Mutational analysis of a minibinder designed against a bacterial DUF4145 domain-containing protein

The starting design is a 79-residue, three-helix minibinder that rests mainly its second and third helices on a largely helical surface of its target, a bacterial DUF4145 domain-containing protein. All structures and binding effects described here come from computation rather than measurement.

Target sequence: MEIAMDDKFILKVFDEIGLVKDNNRLLIIVSHSFVEMMVKVLVEVHTECRLKNHHNRLEKLKSEKIIDEFQFDIYNWFRELRNEAVHSPLFELTADKYELLDGKVDGKNLQPDYFHRFSISLISELWNKHLDVFLPRFHKALCV

Starting design: MERRSKEELLELIREYTALMRRAAVEDPEEFRRAAARAEELLVEVARDYPEAKEEAKRAFREAFAIHSQENYREVFGNH

Backbone model:
Amino acid sequence: MEIAMDDKFILKVFDEIGLVKDNNRLLIIVSHSFVEMMVKVLVEVHTECRLKNHHNRLEKLKSEKIIDEFQFDIYNWFRELRNEAVHSPLFELTADKYELLDGKVDGKNLQPDYFHRFSISLISELWNKHLDVFLPRFHKALCV
Amino acid sequence: MERRSKEELLELIREYTALMRRAAVEDPEEFRRAAARAEELLVEVARDYPEAKEEAKRAFREAFAIHSQENYREVFGNH
């Protein structure tokens, strides 16, 4: 019997992020792809706009008050970090990268595995806040 | 195949959702493993005892949200 469970997508996301958790460059690229996918869905559902640019999607979500200024700053920083990661095979996630967050991240979060926890925290918060949007959209991809 | 009783399934779900709530935020693998087990049990509940499905899903989502909120607070403070 084929049974679709509505929470399976987020667990699959965590599995895939876990596969790359020890490589910060890949972790950034993989986890950002999930954020980008979720942001795209939010914009399309809440605004019925088909924006192609992730930055424009984030700005739209902020202007519609779906995300606040703090969240926008974090997501935008992540977008810029990802852009750097894809253009540099020698990319390293160093402490100076967090200076762009202007104190929004606690210094204790520079421990090993910080970005893995950062990624999970960001994605899970987005998931939990907008569960009614994501569940109908994503469970079908796992229904086989 | 012999299936688990409804009472046994719900007790196992309570056990794994409690592990989800207790998982250390600095060890995402601990949380992920507990959640994966709970989700497998949710599939079994939905298959064999659909009348209990919403209760079991609520327990899972509450545990997920509680852990996620703690993790968010650890990373971003009280935002």

Binder Phe31, Phe60 and Phe64 cover a hydrophobic patch formed by target Ile10, Leu11 and Phe14. Around it, binder Arg32, Lys57 and Arg61 form salt bridges with target aspartates. Further along helix 3, binder Val75 and Phe76 meet a second patch, which includes target Phe70, Ile74 and Phe118. Each mutant is made from, and compared with, the working design, meaning the best binder up to that point.

The first mutant combines A36G and R61A. In helix 2, Ala36 only grazes target Leu11, while Arg61 in helix 3 pairs with target Asp6 and Asp7. Predicted binding is greatly reduced, and both mutations are dropped. The mutant cannot be placed reliably on the target. Lost charge pairing and a helix loosened by glycine are both plausible causes.

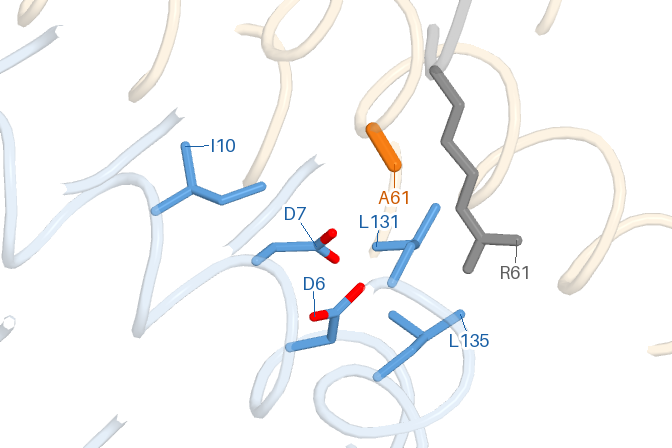
R61A near target Asp6, Asp7 and Leu131, with the old side chain in gray, the new one in orange and target residues in blue. Here and below, any dashes link polar atoms that lie close in one sampled model; the text goes by what most predictions agree on, which may be fewer bonds.

E29A, V75F and H79R alter binder residues that lie, respectively, against target Lys21, against Phe118 and Ser121, and against Phe70. This mutant scores far below the working design and is discarded. No dependable binding mode emerges. A phenylalanine may be too bulky for the valine's place, but the three effects cannot be separated.

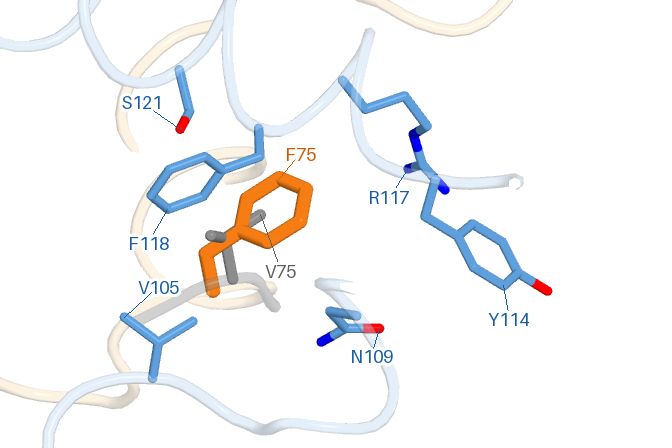
V75F among target Asn109, Arg117, Phe118 and Ser121.

A38V enlarges a helix 2 residue that has no lasting contact with the target. The mutation is predicted to be neutral and is not kept. Valine also fails to engage the target, which probably explains the result.

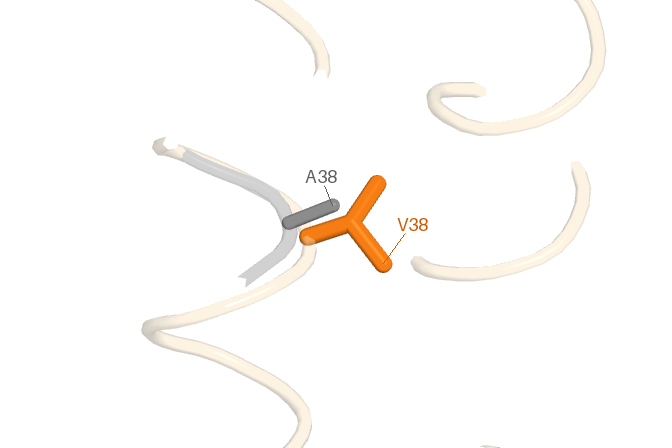
A38V, with no target residue near enough to be drawn.

H79M replaces the binder's C-terminal histidine, which rests on target Phe70. It is computed to be unfavorable, so histidine stays. The mutant's position on the target is uncertain. Although methionine often packs well against aromatic rings, this chain end may prefer a polar side chain with a flat group.

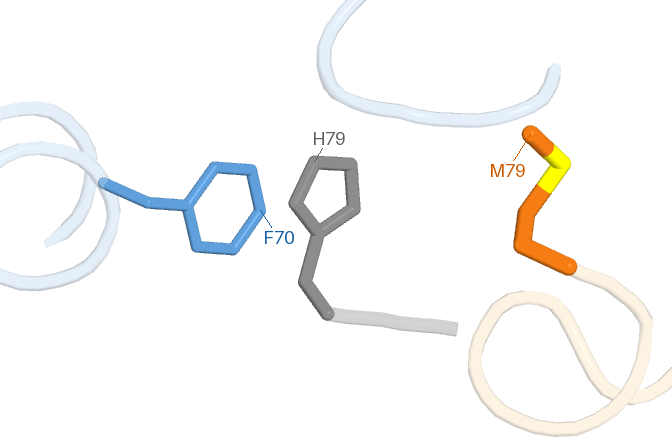
H79M beside target Phe70, with the mutant laid onto the earlier design's pose.

F31N puts a small amide in helix 2 in place of a ring that contacts target Phe14. Predicted binding is improved, and the mutant becomes the working design. Asn31 only brushes that residue, but helix 1 gains contacts: binder Met20 reaches target Leu11, and binder Arg21 lies on target Phe14 and hydrogen-bonds to Ser124. Binder Pro28 and Glu29 lose their contacts with target His116, Arg117 and Lys21. Removing the large ring appears to let the binder settle differently around the patch.

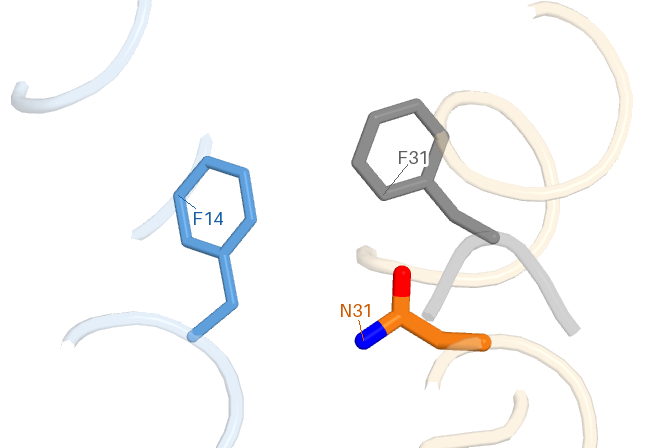
F31N next to target Phe14, with the old binder laid onto the new pose.

E39L, F64H and F76K are introduced together. Binder Glu39 forms a salt bridge with target Lys8, Phe64 contacts target Ile10, Phe14 and Asn128, and Phe76 sits among target Phe70, Ile74, Val105, Phe118, Ser121 and Leu122. The mutant is predicted to bind much worse and is set aside. Its contacts cannot be assigned with confidence. Placing a charged lysine in a hydrophobic pocket is a likely cost, though the other mutations may contribute.

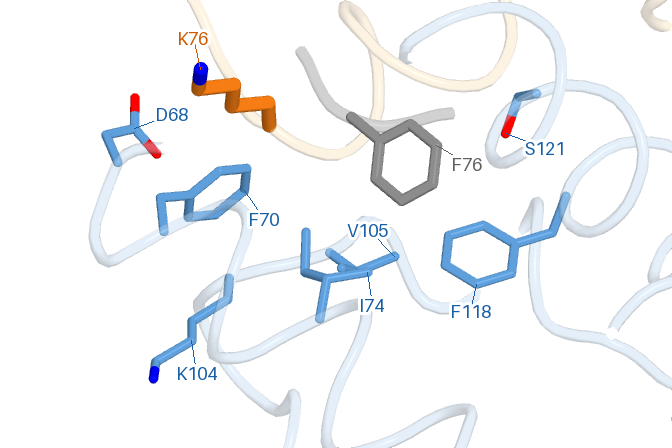
F76K with target Phe70, Ile74, Val105 and Phe118.

A46Y in helix 2 and K53R in helix 3 both face target Ile3, which the alanine skims and the lysine lies against. The pair scores above the working design and is carried forward. Binder Tyr46 contacts target Ala4 and hydrogen-bonds to its backbone, whereas Arg53 only just reaches target Glu2. A better hold on the target's N-terminal loop may explain the gain, although neither mutation is tested alone.

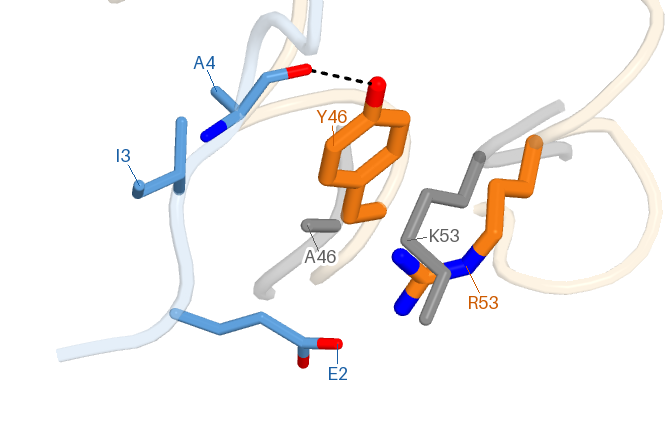
A46Y and K53R alongside target Glu2, Ile3 and Ala4.

H79R, on its own, replaces the terminal histidine that touches target Phe70. Predicted binding is essentially unchanged, and the working design stays as it is. Arginine keeps the contact, perhaps because its flat guanidinium group can stand in for the histidine ring. This points toward E29A or V75F as the source of the earlier loss.

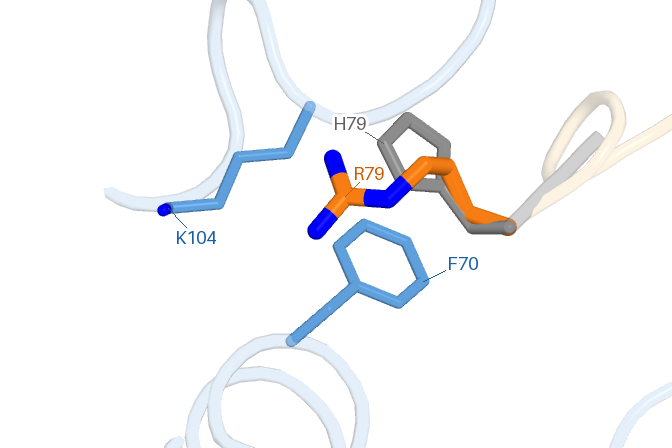
H79R near target Phe70 and Lys104.

Another mutant joins H79R with L42F and S68G. Besides the histidine's contact with target Phe70, Leu42 in helix 2 touches target Met5, and Ser68 in helix 3 hydrogen-bonds to target Asn128. The combination is computed to be strongly unfavorable and is rejected. No well-defined complex is obtained. Since H79R alone is neutral, the added bulk at position 42 or the missing serine is the likelier cause.

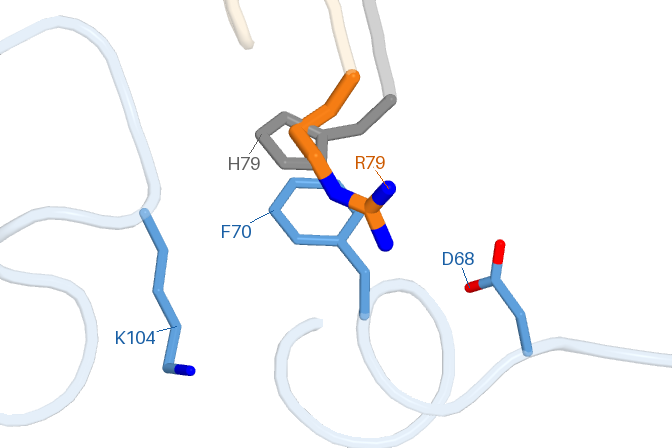
H79R with target Asp68, Phe70 and Lys104.

R37K and Q69R are next combined with H79R. In helix 2, Arg37 has no persistent target contact; in helix 3, Gln69 grazes target Glu125; and His79 rests on target Phe70. The set is predicted to be beneficial, and all three mutations are kept. Binder Arg69 lies along target Glu125 and forms a salt bridge with it, Lys37 stays clear of the target, and Arg79 retains target Phe70. Binder Phe64 and Ala65 lose contact with target Phe14 and Asn128, respectively. The new charge pair is a possible but unproven explanation.

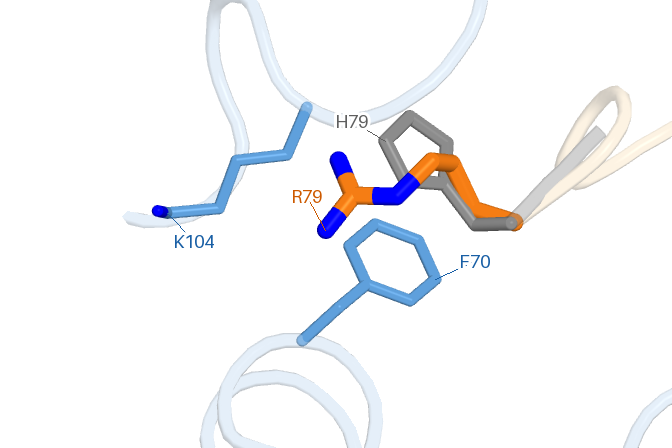
H79R shown with target Phe70 and Lys104.

L42F and S68G are then made as a pair. Binder Leu42 now contacts target Ala4 and Met5, while Ser68 lightly touches target Ser124 and Asn128. The mutant scores far below the working design and is not retained. With no trustworthy placement, its contacts offer no explanation, though crowding or a more flexible helix 3 could be involved in this background.

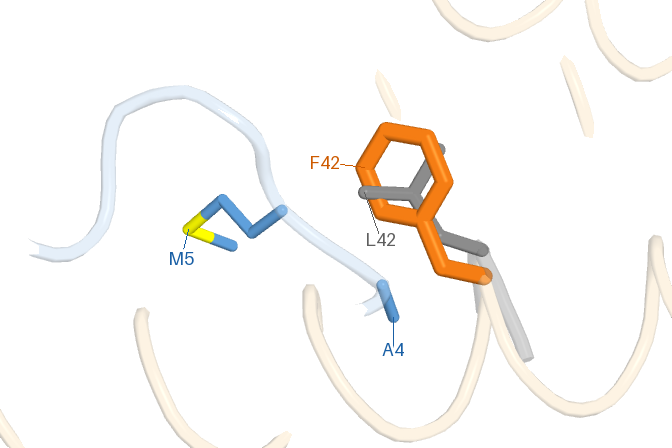
L42F by target Ala4 and Met5, with the mutant laid onto the earlier design's pose.

R21V, A38V and L42F span helices 1 and 2. Binder Arg21 lies on target Phe14 and hydrogen-bonds to Ser124, Ala38 skims target Met5, and Leu42 contacts target Ala4 and Met5. This mutant is predicted to bind better and becomes the working design. Val38 and Phe42 both press against target Met5, while Val21 only brushes target Phe14. Binder Ala24, Lys57 and Phe64 gain contacts with target Phe14, Asp6 and Ile10, respectively, and binder Glu39 and Arg53 lose theirs with target Met5 and Glu2. Phe42 is therefore acceptable in this company, possibly because the accompanying mutations let the interface repack.

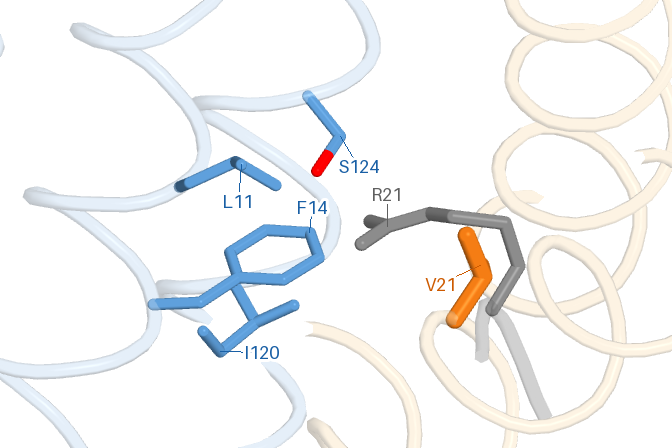
R21V facing target Leu11, Phe14, Ile120 and Ser124.

N31H, E40A and F76H follow. Binder Asn31 contacts target Phe14, Glu40 has no stable partner on the target, and Phe76 fills the pocket around target Phe118. Predicted binding is sharply reduced, and the set is dropped. His31 keeps its contact and Ala40 makes none. His76 hydrogen-bonds to target Ser121 and the Phe118 backbone and still touches Phe118 and Leu122, but no longer reaches Phe70, Ile74 or Val105. Binder Asn71 and Glu74 also lose backbone hydrogen bonds to the target. The new polar bonds seem a poor exchange for a filled hydrophobic pocket.

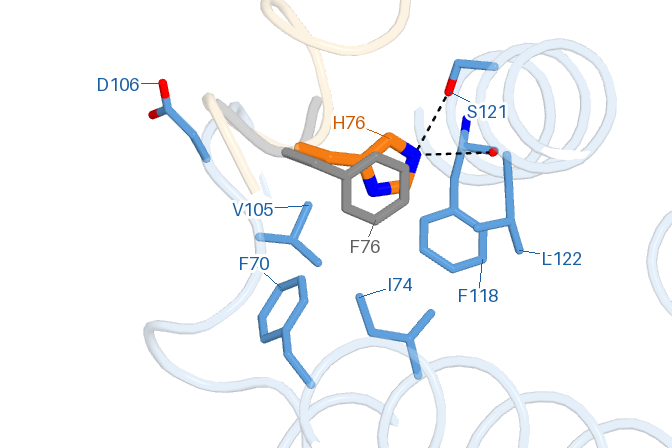
F76H among target Phe70, Ile74, Val105, Phe118, Ser121 and Leu122.

F64R replaces the helix 3 ring that lies against target Ile10, Phe14 and Asn128. The mutation is predicted to be deleterious, and phenylalanine stays. Arginine forms a salt bridge with target Asp7 and a hydrogen bond with Asn128, but gives up the hydrophobic contacts. Binder Tyr46 and Lys57 also lose their bonds to target Ala4 and Asp6. Nonpolar coverage apparently matters more here than another charge pair.

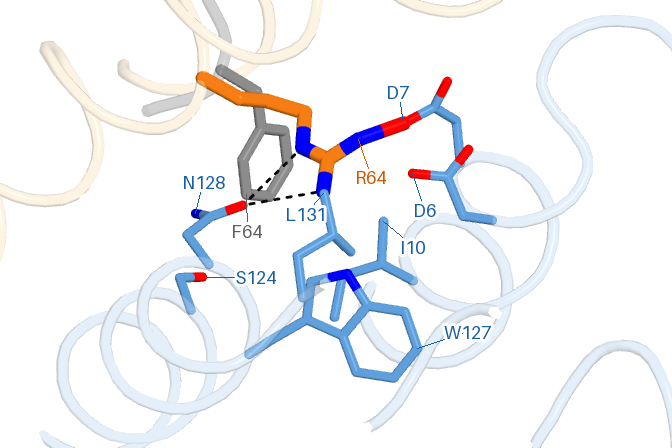
F64R near target Asp7, Ile10, Trp127 and Asn128.

A24M, K57V and A65R alter a helix 1 contact with target Phe14, a helix 3 salt bridge with target Asp6 and a glancing helix 3 contact with target Asn128. The mutant scores below the working design and is discarded. Binder Met24 now reaches target Ile120 as well, and Arg65 lies on target Asn128, but Val57 makes no lasting contact and Arg61 leaves target Leu131. The lost salt bridge may outweigh the added packing.

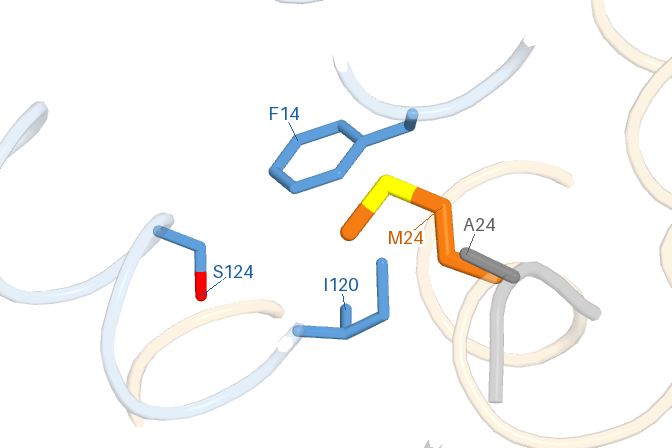
A24M beside target Phe14, Ile120 and Ser124.

N31H is next paired with E39N and R69Q. Binder Asn31 touches target Phe14, Glu39 grazes target Met5 and Leu11, and Arg69 pairs with target Glu125. Together they are predicted to be neutral and are not adopted. His31 preserves its contact, and Asn39 meets target Met5 and hydrogen-bonds to the Ala4 backbone. Gln69 disengages, and binder Ser68 loses its bond to target Asn128, so gains and losses may cancel. The tolerance of His31 here suggests that F76H drove the earlier decline.

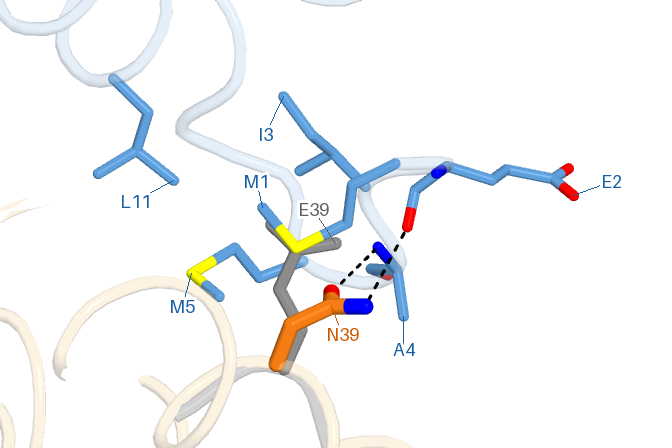
E39N with target Ala4, Met5 and Leu11.

R4L and A52D change binder loop residues with no steady hold on the target, and are combined with S68G, which removes the hydroxyl bonded to target Asn128. The mutant is computed to be favorable and is kept. Leu4 and Asp52 remain off the interface, and Gly68 only skims target Ser124 and Asn128. The contacts do not explain the gain, or why Phe42 and Gly68 are now tolerated together.

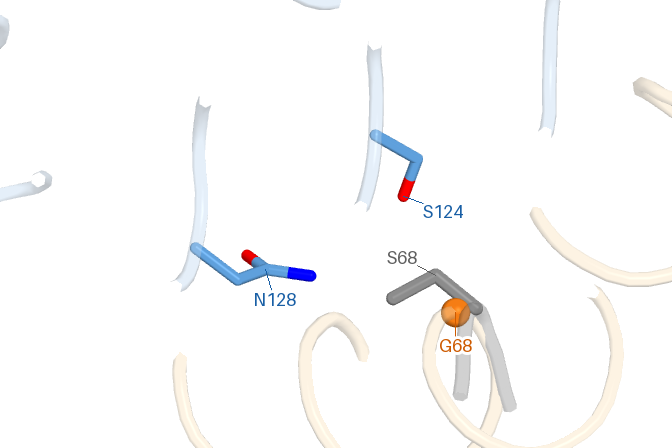
S68G next to target Ser124 and Asn128.

This mutant is the best design overall. It carries R4L, R21V, F31N, R37K, A38V, L42F, A46Y, A52D, K53R, S68G, Q69R and H79R, has a confidently modelled interface, and is predicted to bind far better than the starting design.

Final design: MERLSKEELLELIREYTALMVRAAVEDPEENRRAAAKVEELFVEVYRDYPEDREEAKRAFREAFAIHGRENYREVFGNR

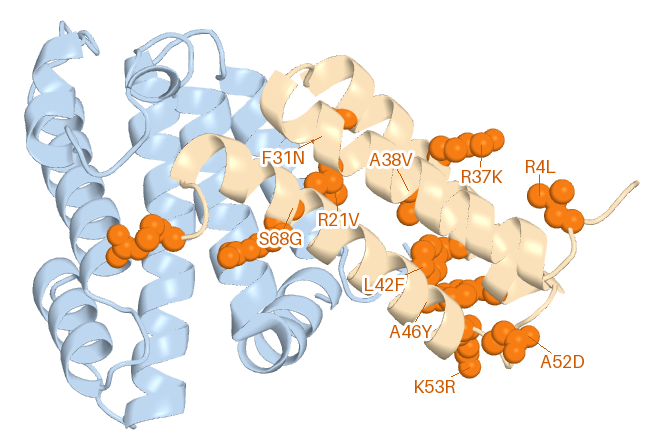
The final complex, with the target in pale blue, the binder in pale orange and side chains that differ from the start as orange spheres.

The predictions favor a binder with two hydrophobic anchors on helix 3: Phe64 against target Ile10 and Phe14, and Phe76 in the pocket of target Phe70, Ile74, Val105, Phe118 and Leu122. Polar or charged replacements are best avoided at both, although only position 64 is tested alone. Near target Phe14, binder position 31 does better with a small polar residue than with phenylalanine. Along the target's N-terminal loop, the favored design places Phe42 and Phe60 on target Met5, and Tyr46 within hydrogen-bonding reach of the target Ala4 backbone.

Around these patches the predictions favor complementary charges, particularly binder Lys57 and Arg61 opposite target Asp6 and Asp7, since mutants that include the loss of either score lower. Binder Arg69 pairs with target Glu125 but appears more replaceable, and position 79 accepts histidine or arginine against target Phe70 more readily than methionine. Glycine at binder position 36 and phenylalanine at 75 appear only in unfavorable combinations and call for caution. Phe42 and Gly68 depend on the surrounding binder sequence, so such mutations need to be judged afresh in each background.